# Minibinder design against a bacterial uracil-DNA glycosylase-like domain-containing protein

The target is a bacterial uracil-DNA glycosylase-like domain-containing protein.

Target sequence: MNVVHSFEPIVDEHAHTLILGSMPGVASLAAQQYYAHPRNAFWPIMGALFGAGPELPYEARTERLARSGIAVWDVLKLCTRTGSLDSAIVESSIVANDVANLIAGHPGIDTVLFNGAKAADSYRRYVANAVQQDIECIRLPSTSPAHASLTLEAKTRLWSAALRRERVSGSGE

Starting binder sequence: SRRALAEEVAAMVRYNRNGNRDFDVLEAAIALLREDAGPEDREIIRRVEALLRRLKREARRRRRR

All structures and effects described here are computed predictions, and no binding was measured.

Step 1. The binder mutations A11→D/R21→S/V25→I give a much poorer predicted binder, so the starting sequence remains the working design. In that design, loop residue R21 forms salt bridges with target D110 and E136, V25 in helix 2 sits against target L140, A161 and A162, and A11 grazes target R139. The variant cannot be placed reliably, so lost charge pairing and crowding at position 25 are only possible explanations.

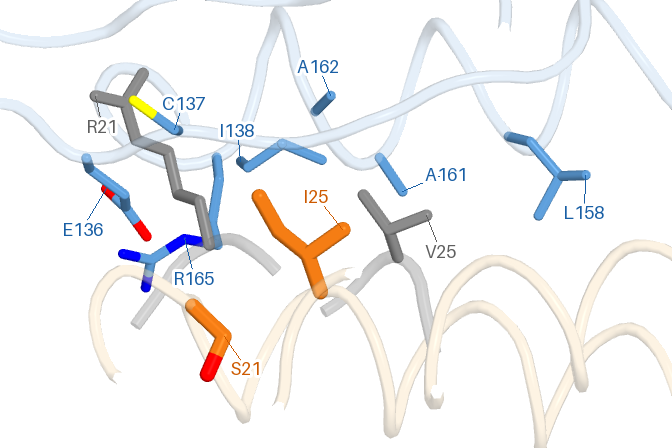
Binder V25→I and R21→S near target E136, I138, A161 and A162, with old side chains in gray, new ones in orange and target residues in blue. Dashes in these pictures mark polar contacts in a single prediction; the text counts only contacts that most of the models share.

Step 2. A4→Y/Y15→M/N20→K is strongly disfavored by the calculation. Binder Y15, in helix 1, lies among target F114, A120, R124, C137 and R139, while A4 rests on target S149 and N20 just reaches target E136. Methionine may cover this site less well than a broad aromatic ring, but the variant has no dependable binding geometry, and any of the mutations could be responsible.

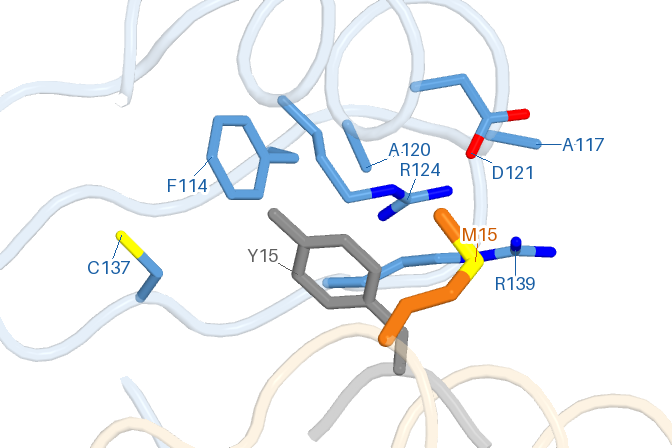
Binder Y15→M among target F114, A120, R124 and R139, with the variant overlaid on the earlier pose.

Step 3. Y15→L/R21→M/D24→S is expected to reduce affinity. The binder gives up the ring beside target F114, the positive charge facing target D110 and E136, and a helix 2 aspartate that skims target A161. Leucine and methionine keep hydrophobic bulk without aromaticity or charge. Where they would sit is uncertain, and the three effects cannot be separated.

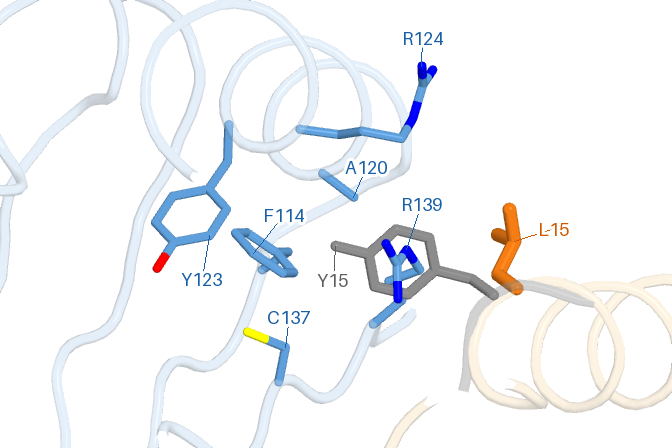
Binder Y15→L beside target F114, A120, Y123 and R124.

Step 4. With E8→N/N16→W/R21→E, the design is a far poorer predicted binder. Binder E8, in helix 1, originally lies against target P141 and L150 and hydrogen-bonds to target H147, and loop residue N16 touches target I138. A glutamate at position 21 would plausibly be repelled by the acidic partners of the arginine, although no reliable complex emerges to confirm this.

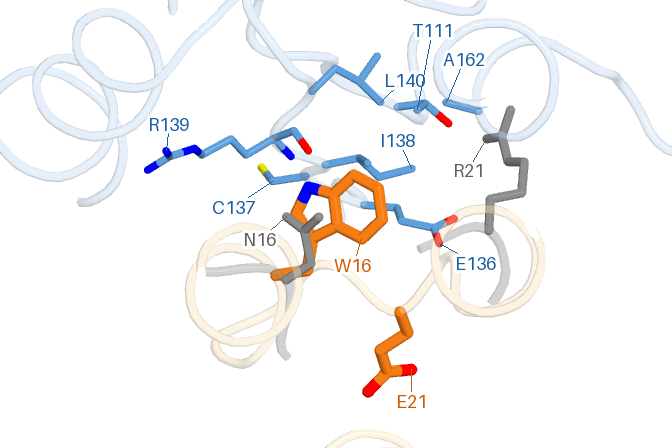
Binder R21→E and N16→W near target T111, E136 and I138, with the variant overlaid on the earlier pose.

Step 5. E35→Q leaves predicted binding about the same and is not adopted. In the loop after binder helix 2, a salt bridge to target R157 becomes a hydrogen bond to the same residue. A neutral amide of similar length appears to be an adequate substitute in this background.

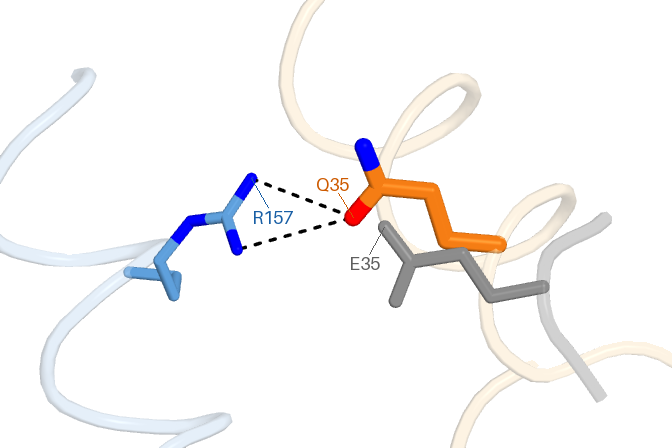
Binder E35→Q beside target R157.

Step 6. N20→L yields a better predicted binder and enters the working design. The loop asparagine only brushes target E136, whereas leucine settles against it. Binder N16 gains a hydrogen bond to the backbone of target C137, and binder R21 gains a salt bridge with target D134. Binder D22 leaves target I138 and no longer sits close to the like charge of target E136. Leucine may help seat the whole loop by covering the nonpolar stem of that glutamate.

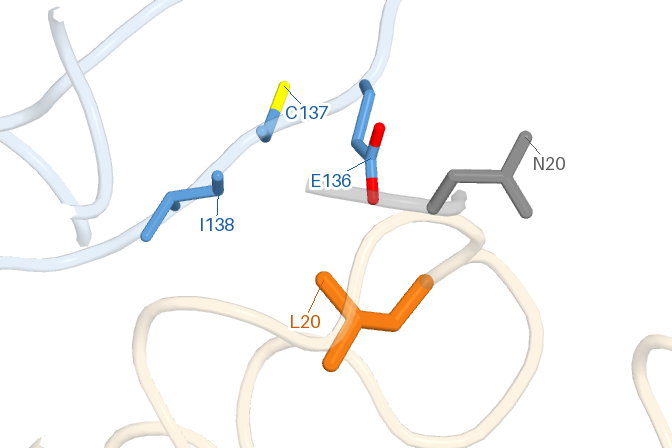
Binder N20→L near target E136, C137 and I138, with the old binder overlaid on the new pose.

Step 7. N18→D/R21→A/A28→L is expected to reduce affinity sharply. In the working design, R21 pairs with target D134, N18 has no lasting partner, and A28 in helix 2 lightly meets target R157, L158 and A161. Alanine cannot form the salt bridge, and leucine might crowd the target helix. Both ideas are tentative because the variant's position is unresolved.

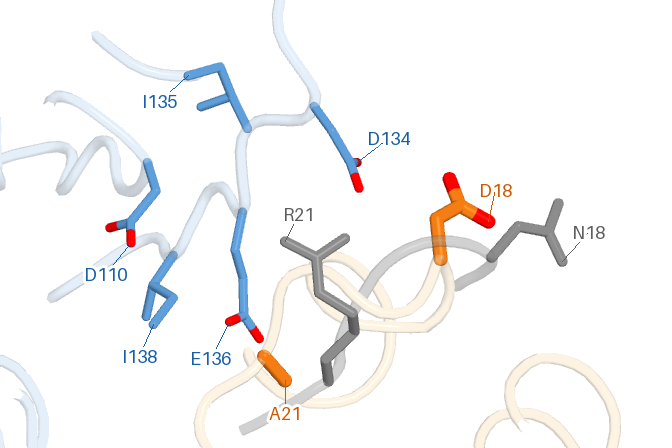
Binder R21→A and N18→D near target D110, D134 and E136, with the variant overlaid on the earlier pose.

Step 8. N16→E/A28→L/L32→I is heavily disfavored by the calculation. Binder N16 hydrogen-bonds to the backbone of target C137, and glutamate cannot stand in as a side-chain donor. Binder L32 lies on target A154, R157 and L158, one turn from binder A28, so the other mutations reshape the face of helix 2. No trustworthy complex is predicted. A28→L has now appeared in two poor combinations, but neither isolates it.

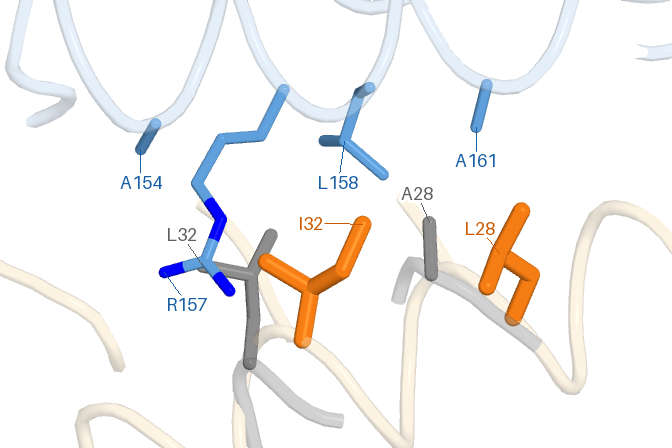
Binder L32→I and A28→L facing target A154, R157, L158 and A161.

Step 9. A11→G/D22→S/D36→R is expected to enhance affinity, and all three mutations are carried forward. Binder G11, like the alanine, only grazes target R139. Binder S22 keeps the backbone hydrogen bond to target E136 and still touches target R165, though without the salt bridge. Position 36, previously unengaged, now pairs with target E153 while approaching the like charge of target R157. Binder M12 gains a main-chain hydrogen bond with target R139 and contact with target L158, and binder R14 comes near the positive charge of target R139. Either the new salt bridge or a closer fit of helix 1 could account for the gain.

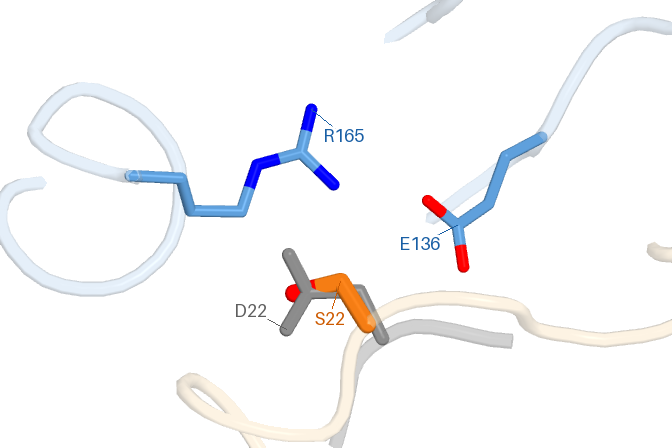
Binder D22→S beside target E136 and R165.

Step 10. E8→G makes a much poorer predicted binder. The glutamate lies along target P141 and L150, and glycine holds neither. Hydrogen bonds from binder M12 to target R139 and from binder Y15 to target D121 also disappear. The side chain probably supplies useful packing, and another glycine near G11 may loosen helix 1.

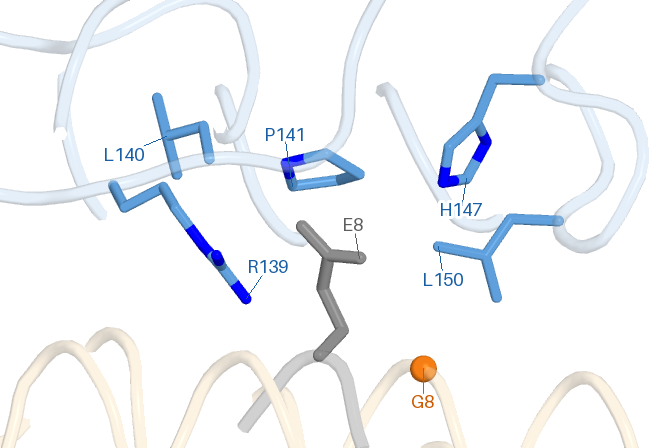
Binder E8→G near target P141, H147 and L150.

Step 11. S1→M/L5→M/M12→W is strongly disfavored by the calculation. Binder M1 loses the serine's faint contact with target S149 and L150, while M5 still meets target L150. W12 spreads over target R139, P141 and L158 but lacks the methionine's main-chain hydrogen bond. Binder E8 comes off target P141, and binder A4 comes off target S149. The large indole may displace helix 1, though it is not tested alone.

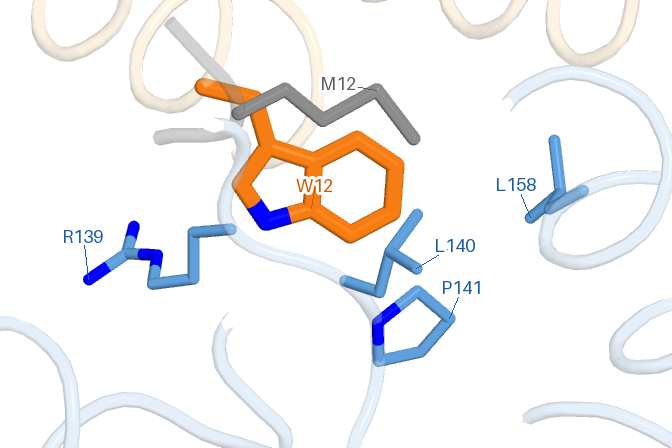
Binder M12→W among target R139, L140, P141 and L158.

Step 12. L5→A is expected to reduce affinity. Leucine, near the start of helix 1, makes a hydrophobic contact with target L150 that alanine can scarcely reach. Binder M12 and N16 pick up contacts with target P141, I138 and R139, but these apparently do not make up for the shorter side chain and the hydrogen bonds lost at binder M12 and Y15.

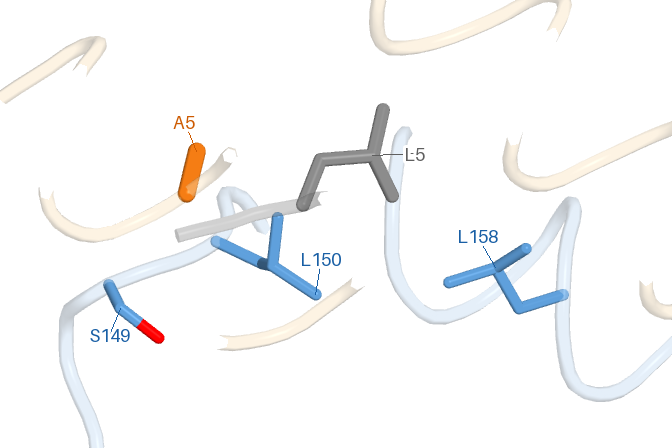
Binder L5→A near target S149, L150 and L158.

Step 13. R21→A on its own gives a far poorer predicted binder. Arginine forms a salt bridge with target D134, hydrogen-bonds to the backbone of target D110, and holds target E136 through packing and a backbone hydrogen bond. Alanine retains only glancing contact with target E136 and R165. This acidic patch seems to need a long, positive side chain, and its removal may also contribute to the results of steps 1, 3, 4 and 7.

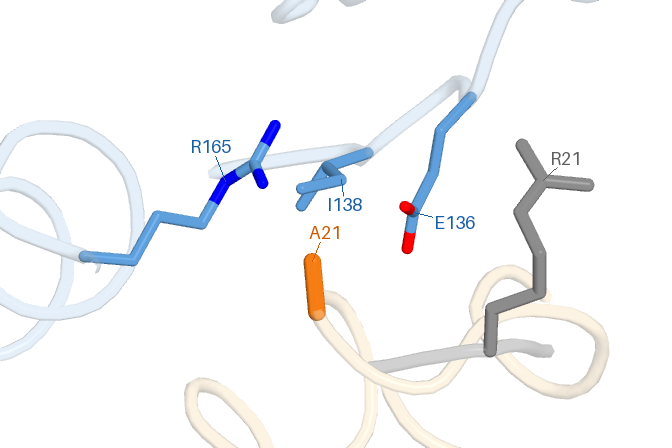
Binder R21→A near target E136, I138 and R165, with the old binder overlaid on the new pose.

Step 14. E35→Q, repeated on the current working design, is disfavored by the calculation. As in step 5, the salt bridge to target R157 becomes a hydrogen bond, but here binder M12 and Y15 also lose their hydrogen bonds to target R139 and D121. The negative charge may matter more now that the neighboring binder residue is R36 instead of D36.

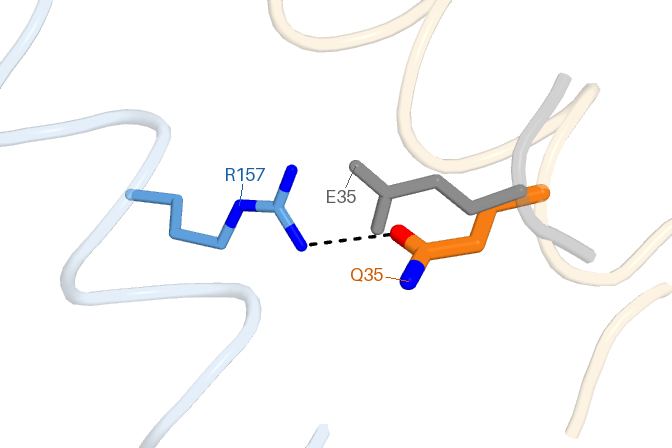
Binder E35→Q next to target R157.

Step 15. A4→G/N18→E/R21→K produces a poorer predicted binder. Glycine keeps little of the alanine's contact with target S149, and E18 drops the hydrogen bond and packing that N18 has by now established with target D134. Lysine preserves the salt bridge to target D134 and the contacts with target E136, but not the bond to the backbone of target D110. Charge alone may not fully replace arginine, though the other mutations could also explain the decline.

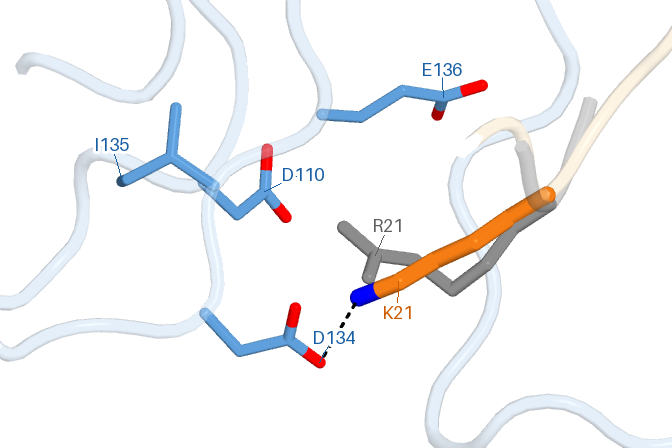
Binder R21→K beside target D110, D134, I135 and E136.

Step 16. D24→S is expected to reduce affinity. Aspartate rests against target A161, whereas serine hydrogen-bonds to that residue's backbone. Elsewhere, binder M12 loses its hold on target R139 and L158, and binder N16 loses packing against target C137. The new bond may come at the price of a less favorable seating of the binder.

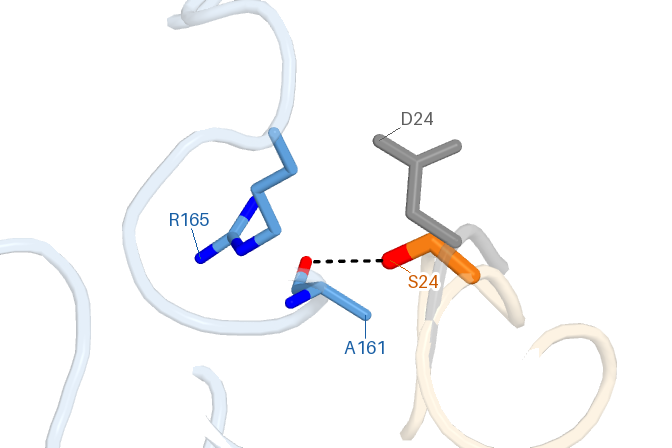
Binder D24→S near target A161 and R165.

Step 17. N18→D is favored by the calculation and joins the working design. The asparagine's contacts with target D134 vanish, and aspartate finds no stable partner, so local contacts do not explain the result. The benefit may be indirect. Binder M12 trades target R139 and L158 for I138, binder Y15 hydrogen-bonds to the backbone of target A120 instead of to target D121, and binder S22 adds a hydrogen bond to target E136.

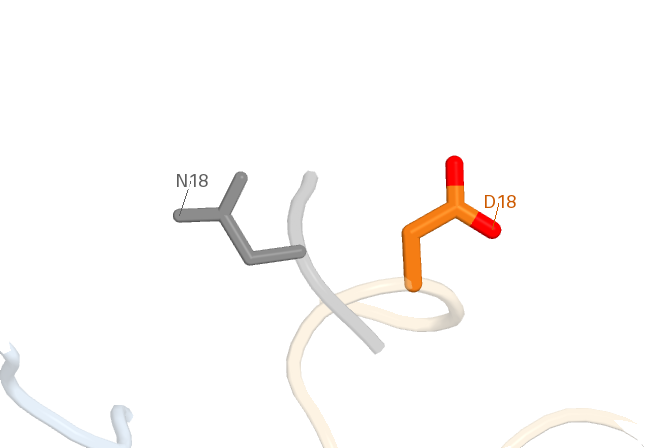
Binder N18→D, with the old binder overlaid on the new pose and no target residue close enough to draw.

The design from step 17 is the best overall. It carries A11→G/N18→D/N20→L/D22→S/D36→R, has a confidently modelled interface, and is a far better predicted binder than the start.

Final binder sequence: SRRALAEEVAGMVRYNRDGLRSFDVLEAAIALLRERAGPEDREIIRRVEALLRRLKREARRRRRR

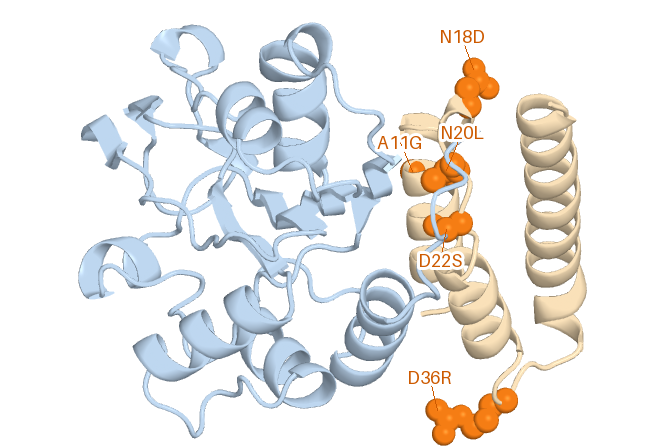
The whole final complex, with the target in pale blue, the binder in pale orange and side chains that differ from the start as orange spheres.

The predictions favor a binder whose central loop lies along the target strand from E136 to I138. In that loop, they prefer arginine at position 21, facing target D134 and E136, and leucine over asparagine at 20. Aspartate at 18 helps in the final background, and serine at 22 is accepted as part of a combination.

On binder helix 1, the calculation favors leucine at 5 against target L150 and glutamate at 8 against target P141. Binder Y15 covers target F114, A120 and R124, while the aliphatic V25 and L32 of helix 2 meet the target helix from A154 to A162. These three change only in disfavored combinations, so the case for keeping each is less direct. Aspartate is preferred at binder position 24, beside target A161 and R165. So is glutamate at 35, opposite target R157, at least in the later background.

The predictions argue against removing the positive charge at binder position 21 or trimming the side chains at 5 and 8. More tentatively, they also discourage adding bulk at 12 or 28.